Researcher: The target is a putative transcriptional regulator from Candidatus Nitrososphaera evergladensis.

Target sequence: MSKKGFYEILKYIDSRGPLHYNDILRHAQGTKVVDSRGQVNIIVNGLTSLGLLDRAVSLDKPVRTSYSISKKGKLVLEFLMRLEKEA

Starting nanobody, numbered sequentially along the chain: QVQLQESGGGLVQAGESLRLSCAASGGTISDYNMGWFRQAPGKEREFVASINWNGVTYYAMDFVKGRFTISRDNSKNTLYLQMNSLKPEDTAVYYCAADDSGTWINIAGAYSYWGQGTQVTVSS

Structure prediction before any mutation:
Amino acid sequence: MSKKGFYEILKYIDSRGPLHYNDILRHAQGTKVVDSRGQVNIIVNGLTSLGLLDRAVSLDKPVRTSYSISKKGKLVLEFLMRLEKEA
Amino acid sequence: QVQLQESGGGLVQAGESLRLSCAASGGTISDYNMGWFRQAPGKEREFVASINWNGVTYYAMDFVKGRFTISRDNSKNTLYLQMNSLKPEDTAVYYCAADDSGTWINIAGAYSYWGQGTQVTVSS
């Protein structure tokens, strides 16, 4: 699993969120950030368990989860972006 | 810990408007995901509207969309719910809620901090 995949997916959600899972999946596959669909699920669940994403339940059908960057997630992303620039 | 105090409830006629306020102390509201929930007698507490820390808003479907507007004033550390075109079905206790843990934005069980509520009664 690529550490770059976690960074790139978090960055995408920050720039385009709120997003449904399928939006994140299409972006990750289209930009080849991940090797498989299973990696997208692992990354999104990992980001969520770390508290870096907020979730909302859509009330229209089908019921879907939307993801947006949490305050903690934004701080982590900004730190990582600063490290990348200073390298 | 953040403490929340709702105000602005009361008795109104159908078709009228109310603005609810939720004053926060002991914390800065822009650090929190915040929401309004309501509970009618004999019913479960239900989601009305929320605004996340970054200012993105979420609304319950249909029964509030287009009639209710959530907003915040960071300088007054206060959350608002503007309720227009009120219907008897909107009669409930309205609760302000906040959470800082990065979780579900529109689910009551996800919120850690709650006010004591303000009664809204809409007569026909």

Modeller: Every structure and outcome here is predicted, and none rests on a binding measurement.

Researcher: Relative to the starting nanobody, would p.Gly102Tyr in CDR3 be expected to raise or lower binding?

Modeller: Lower it, most likely. The glycine only grazes the target's Gly51, Leu53, Asp54 and Ser70, while the tyrosine rests against Gly51. That contact brings no net benefit, perhaps because the loop needs glycine's small size or flexibility here.

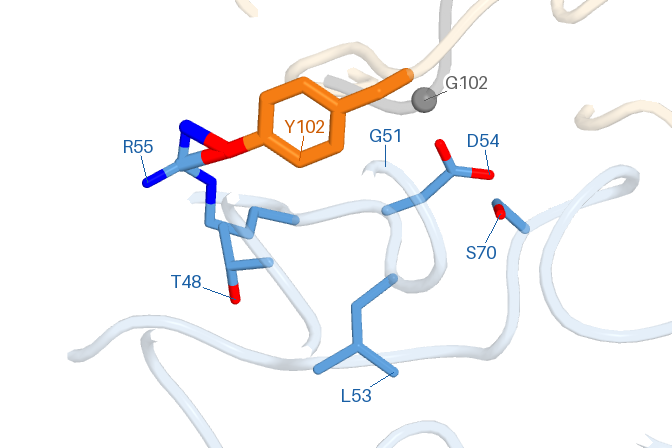
The p.Gly102Tyr swap near target Gly51, Leu53, Asp54 and Ser70, with the old residue gray, the new one orange and target residues blue. Dashes in these pictures mark polar contacts in a single prediction; a bond that most other predictions lack is treated as absent in the text.

Researcher: Which direction does predicted binding move with p.Tyr58Ile, p.Gly102Asp and p.Ile105Phe together?

Modeller: Sharply downward. In the starting design, Tyr58 of CDR2 lies against target Ala56, and Ile105 of CDR3 touches Asp54 and bonds backbone to backbone with Arg55. The variant has no reliable placement. Aspartate at 102 might repel target Asp54, but any of the three swaps could be responsible.

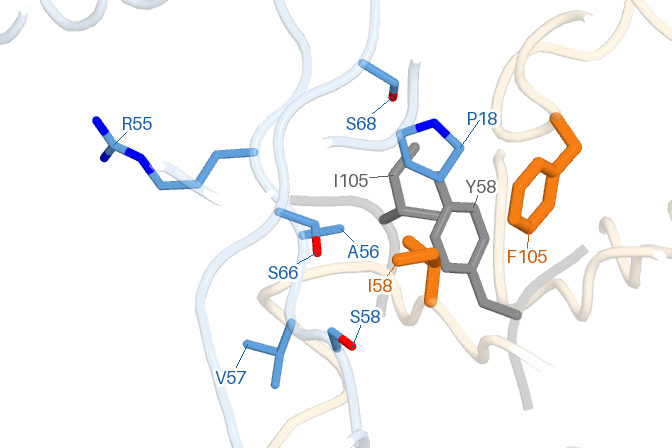
The p.Tyr58Ile and p.Ile105Phe swaps with target Pro18, Arg55, Ala56 and Val57.

Researcher: Do p.Ser30Asn, p.Asn106Lys and p.Ile107Asn confer improved recognition of the target?

Modeller: No, predicted recognition worsens greatly. Ser30 in CDR1 has no lasting contact, but CDR3's Asn106 and Ile107 both sit against target Val57, and Asn106 hydrogen-bonds to its backbone. No dependable complex emerges. Putting a charge and a polar amide beside that valine may be costly, though the swaps cannot be separated.

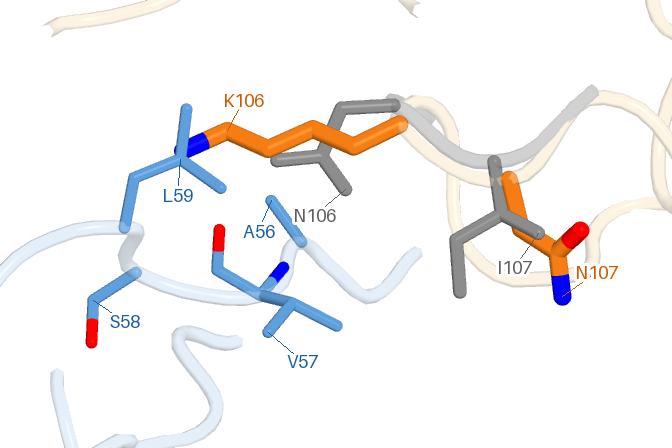
The p.Asn106Lys and p.Ile107Asn swaps overlaid on the earlier design's pose, beside target Ala56, Val57 and Leu59.

Researcher: Is the interaction likely to be reinforced by p.Asn106Asp alone?

Modeller: No, likely severely undermined, with the binder's position left uncertain. Aspartate has nearly the same shape as asparagine, but is charged and lacks the amide's hydrogen-bond donor. I infer that the target's Val57 backbone wants that donor, or that a charge fits poorly against Ala56 and Val57.

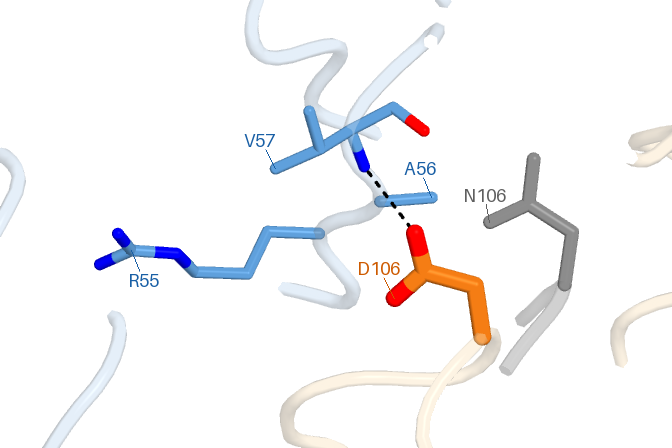
The p.Asn106Asp swap with target Arg55, Ala56 and Val57.

Researcher: Were the binder to carry p.Asn33Asp, how would it fare against the best design so far?

Modeller: Likely far worse. Asn33 in CDR1 hydrogen-bonds to target Asp54, and the variant finds no convincing way to dock. Replacing the amide with a carboxylate probably turns a hydrogen bond into repulsion between two acids.

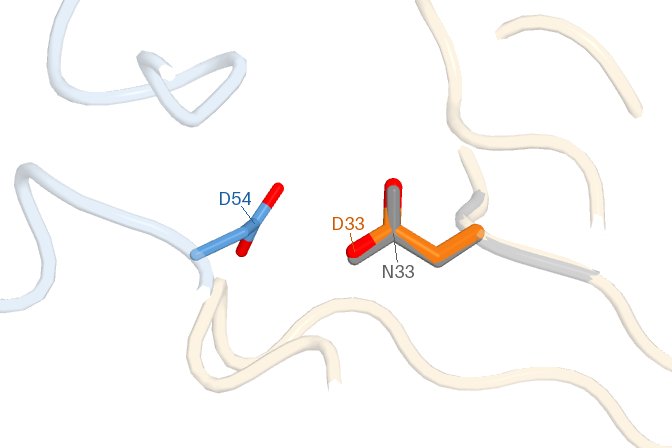
The p.Asn33Asp swap overlaid on the earlier design's pose, with target Asp54.

Researcher: Would p.Trp53Tyr be expected to raise or lower binding?

Modeller: Lower it considerably, most likely. This CDR2 tryptophan covers target Ile69, Ser70, Lys71 and Lys74 and hydrogen-bonds to the Ile69 backbone. With tyrosine, the arrangement becomes uncertain. Its smaller ring presumably cannot both span that surface and place a donor where the indole NH sits.

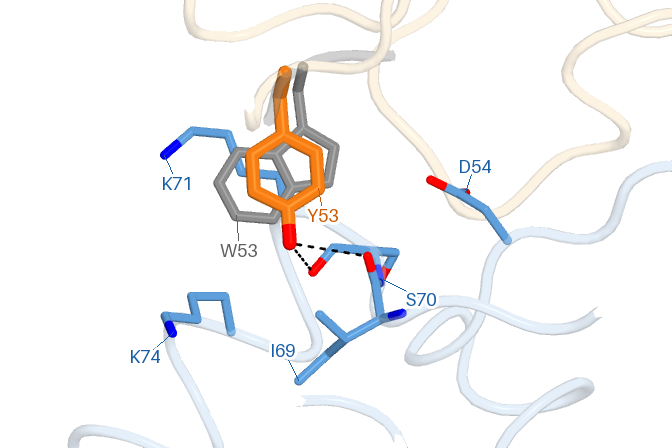
The p.Trp53Tyr swap with target Ile69, Ser70, Lys71 and Lys74.

Researcher: Which way does predicted binding move with p.Tyr58Ser, p.Tyr59Lys and p.Asn106Ile?

Modeller: Steeply downward, with no trustworthy pose. Binder Tyr59 only brushes target Leu59, but serine at 58 removes the ring that lies on Ala56, and isoleucine at 106 has no side-chain donor for the Val57 backbone. Either could matter, and this design cannot apportion the loss.

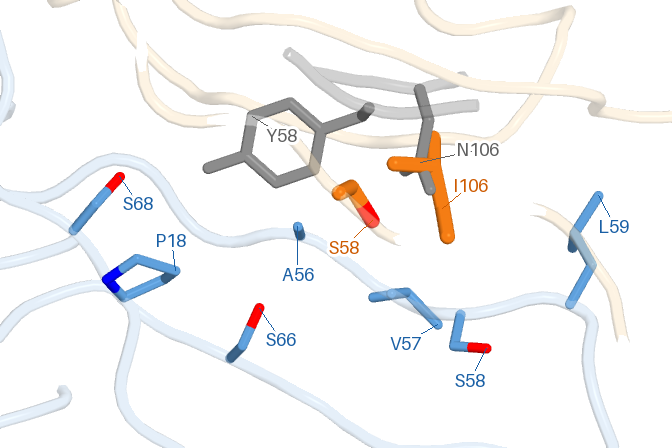
The p.Asn106Ile and p.Tyr58Ser swaps with target Pro18, Ala56, Val57 and Ser66.

Researcher: Does p.Gly102Asn confer improved recognition?

Modeller: No, recognition is predicted to worsen, and the new contacts are uncertain. Both a large aromatic and a modest amide fare worse than glycine at this spot near target Asp54 and Ser70, which suggests that having a side chain is itself the difficulty.

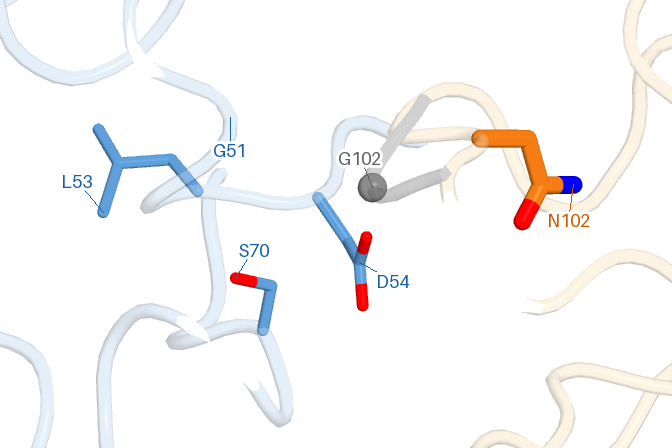
The p.Gly102Asn swap overlaid on the earlier design's pose, with target Gly51, Leu53, Asp54 and Ser70.

Researcher: Is the interaction likely to be reinforced by p.Thr103Lys in CDR3?

Modeller: Yes, likely reinforced, and this becomes the best design so far. Thr103 uses its backbone to bond with target Asp54 and Arg55. Lysine keeps the Arg55 bond, while the Gly102 backbone now bonds to Asp54. Binder Ser101 also settles against Ser70 and hydrogen-bonds to the Lys71 backbone, although Trp53 loses its packing against Ile69. The lysine forms no salt bridge, so the gain may come from reseating the loop.

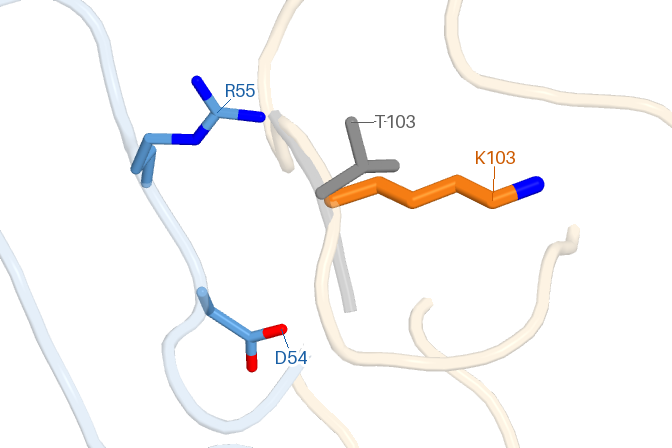
The p.Thr103Lys swap with target Asp54 and Arg55.

Researcher: Were that design to carry p.Tyr59Glu, p.Lys103Thr and p.Trp104His, how would it fare?

Modeller: Likely much worse, with no settled placement. Beyond undoing the lysine and adding a charge near target Leu59, this shrinks CDR3's Trp104, which spreads over Arg55, Ala56, Val57 and Thr65. Histidine probably covers less of that patch, but its share of the loss is unknown.

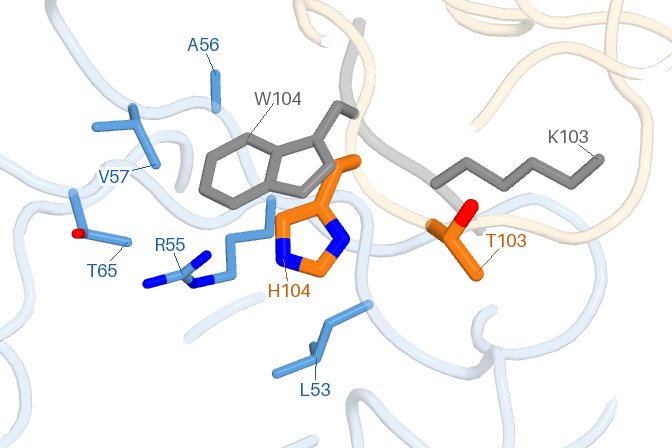
The p.Trp104His and p.Lys103Thr swaps with target Arg55, Ala56, Val57 and Thr65.

Researcher: Would p.Asn52Thr in CDR2 be expected to raise or lower binding?

Modeller: Raise it, most likely, so Thr52 joins Lys103 in the best design so far. The asparagine skims target Asp54, Ser68 and Ile69, and the threonine skims only the first two. These faint contacts do not explain the gain.

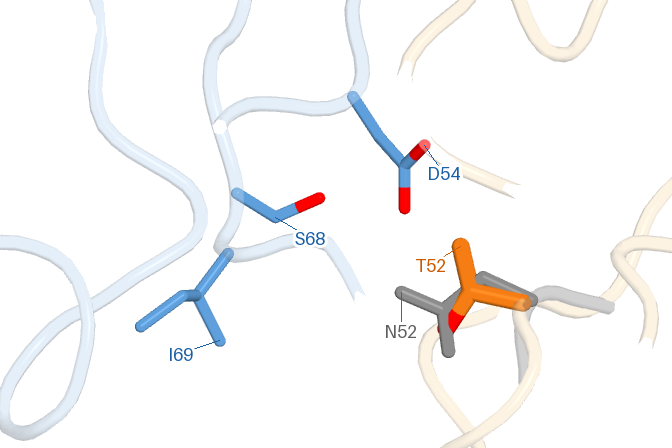
The p.Asn52Thr swap with target Asp54, Ser68 and Ile69.

Researcher: Which direction does predicted binding move with p.Asn54Phe, also in CDR2?

Modeller: Far downward. The binder's Asn54 hardly reaches target Ile69, whereas phenylalanine presses against Ser68. Meanwhile, Ser101 loses its hold on Ser70 and Lys71, and Gly102 loses its bond to target Asp54. The ring may shift the binder enough to trade CDR3's hydrogen bonds for a patch of packing.

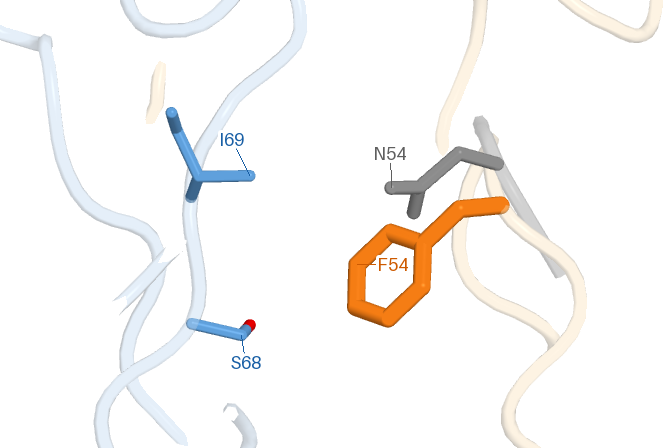
The p.Asn54Phe swap with target Ser68 and Ile69.

Researcher: Do p.Asp31Ile, p.Asn54Val and p.Trp104Phe confer improved recognition?

Modeller: No, predicted recognition worsens markedly, and the docking is unresolved. Isoleucine cannot make the salt bridge from CDR1's Asp31 to target Lys71, phenylalanine offers less surface than Trp104, and valine puts a nonpolar group near target Ile69. Their individual costs are unknown.

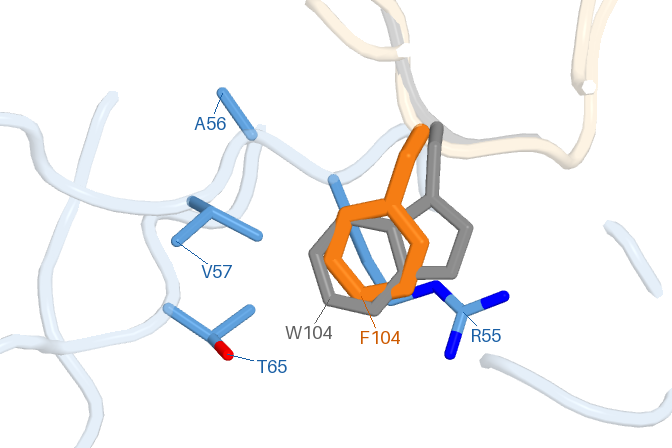
The p.Trp104Phe swap with target Arg55, Ala56, Val57 and Thr65.

Researcher: Is the interaction likely to be reinforced by p.Ser101His in CDR3?

Modeller: No, likely badly undermined. Serine nestles against target Ser70 and bonds to the Lys71 backbone. Histidine does neither and merely grazes Asp54, and the neighbouring Gly102 loses its bond to that aspartate. The site appears to suit a small hydroxyl side chain, with little room for a ring.

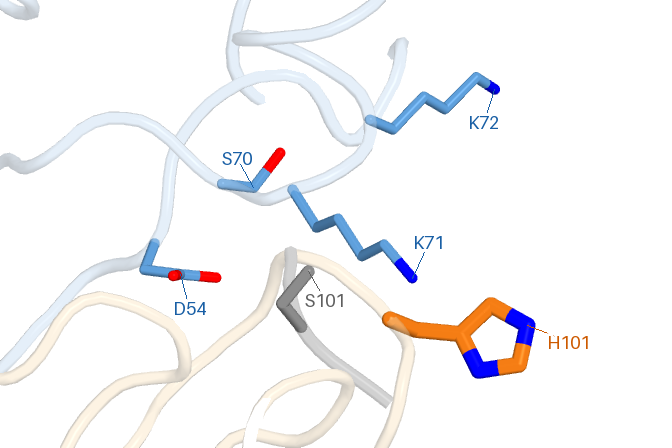
The p.Ser101His swap with target Asp54, Ser70 and Lys71.

Researcher: Were the binder to carry p.Asp31Glu, p.Tyr58Asp and p.Asn106Arg, how would it fare?

Modeller: Likely far worse than the best design so far, where Tyr58 lies against target Pro18 and Ala56 and hydrogen-bonds to Ser66. Aspartate removes that ring, arginine is much longer than the amide bonded to target Val57, and glutamate keeps the charge facing Lys71 but changes its reach. With no reliable complex, the cause stays open.

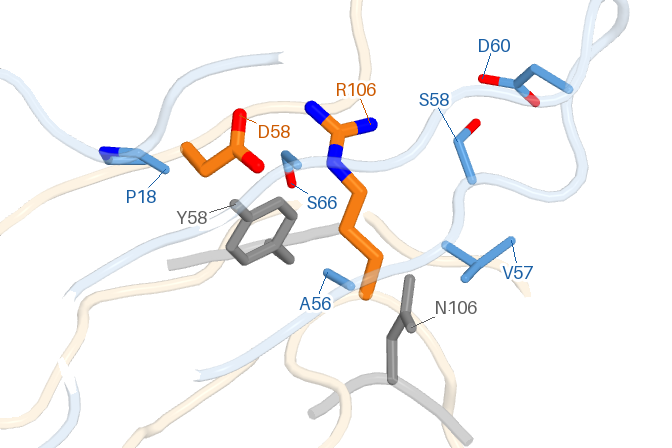
The p.Asn106Arg and p.Tyr58Asp swaps with target Pro18, Ala56, Val57 and Ser66.

Researcher: Would p.Tyr58Glu, p.Gly102Thr and p.Lys103Thr be expected to raise or lower binding?

Modeller: Lower it greatly, most likely. In the best design so far, the backbones of Gly102 and Lys103 both bond to target Asp54. Two branched threonines might distort that stretch, and glutamate removes the ring at 58. The variant's placement is too uncertain to say which matters.

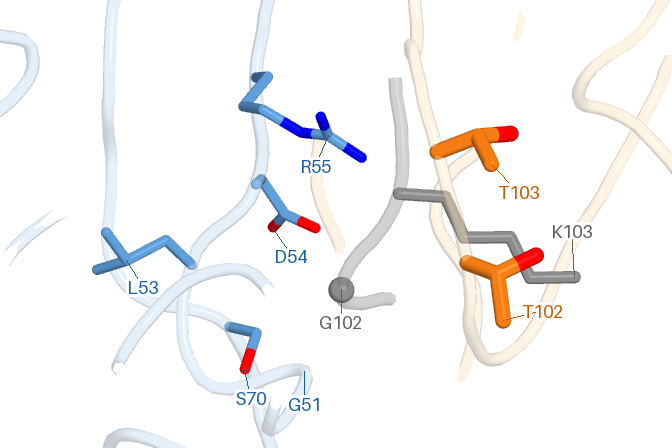
The p.Lys103Thr and p.Gly102Thr swaps overlaid on the earlier design's pose, with target Asp54, Arg55 and Ser70.

Researcher: Which way does predicted binding move with p.Ser101Pro, p.Trp104Ser and p.Ile107Ala?

Modeller: A long way down, leaving no credible pose. Proline has no donor for the target's Lys71 backbone, while serine and alanine strip away much of the nonpolar surface around target Val57. All are plausible costs, though none is isolated.

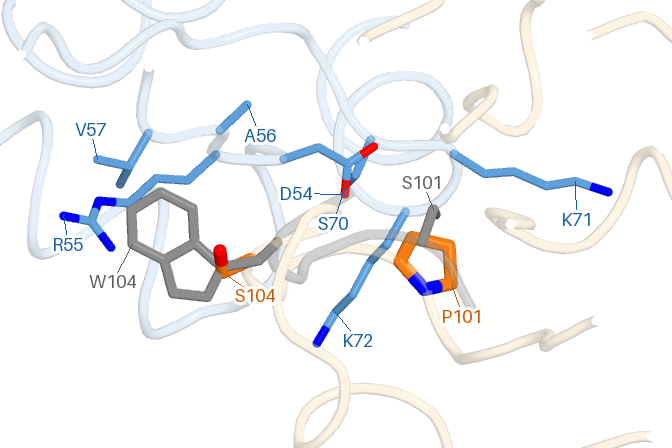
The p.Ser101Pro and p.Trp104Ser swaps with target Arg55, Val57, Ser70 and Lys71.

Researcher: Do p.Asp99Ser, p.Ser101Thr and p.Ile105Val, all in CDR3, confer improved recognition?

Modeller: Yes, predicted recognition improves, and all three are kept. Thr101 preserves serine's contact with target Ser70 and its bond to the Lys71 backbone, and adds packing against Lys71, plausibly through its extra methyl. Val105, like isoleucine, lies against Asp54 and Ala56 and pairs with the Arg55 backbone. Neither residue at 99 makes a lasting contact, and Lys103 gives up its bond to Asp54. The credit belongs to the set.

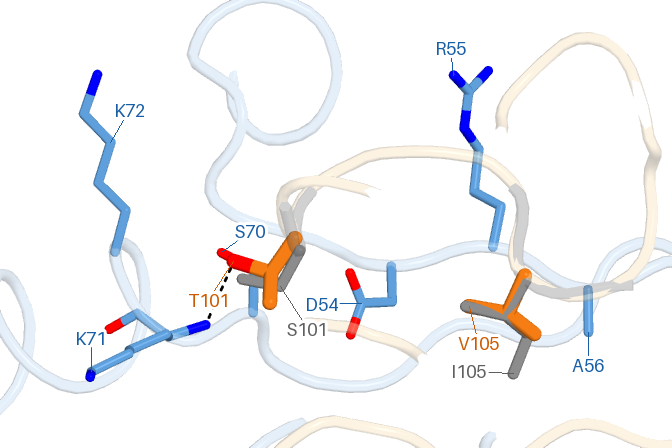
The p.Ser101Thr and p.Ile105Val swaps with target Asp54, Ala56, Ser70 and Lys71.

Researcher: Which design is best overall?

Modeller: That one, carrying p.Asn52Thr, p.Asp99Ser, p.Ser101Thr, p.Thr103Lys and p.Ile105Val. It is predicted to bind far better than the starting nanobody, and its modelled interface is confident.

Final sequence: QVQLQESGGGLVQAGESLRLSCAASGGTISDYNMGWFRQAPGKEREFVASITWNGVTYYAMDFVKGRFTISRDNSKNTLYLQMNSLKPEDTAVYYCAASDTGKWVNIAGAYSYWGQGTQVTVSS

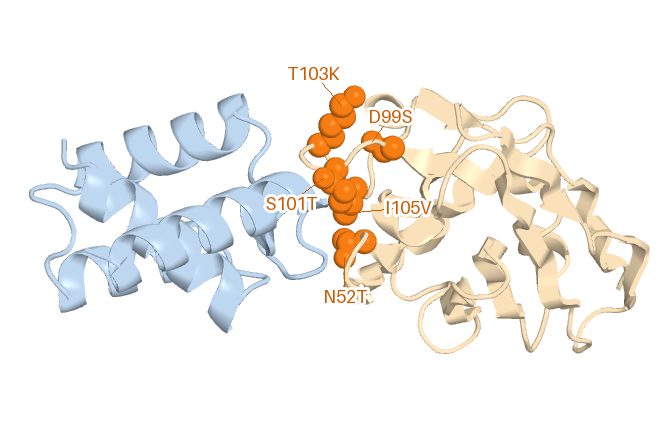
The whole final complex, with the target pale blue, the binder pale orange and side chains that differ from the start as orange spheres.

Researcher: What does this target want from a binder?

Modeller: The predictions favor a CDR3 that follows the target's strand from Asp54 to Val57. The Gly102 backbone bonds to Asp54, and the backbones of Lys103 and Val105 pair with Arg55. Trp104 and Ile107 supply nonpolar cover around Val57, and Asn106 offers a neutral amide to its backbone. Position 101 suits a small hydroxyl residue beside target Ser70 and Lys71.

From the other loops, they favor Asn33 facing target Asp54, the broad indole of Trp53 over Ser70, Lys71 and Lys74, and threonine at 52. Binder Asp31 pairs with Lys71, Val56 rests on Pro18, and Tyr58 on Ala56. The case for those three, and for Trp104 and Ile107, rests on contacts or combined swaps, so it is less firm.

The predictions argue against acids at binder positions 33 and 106, tyrosine at 53, side chains at 102, and rings at 54 and 101, especially where a new contact comes at the expense of CDR3's hydrogen bonds.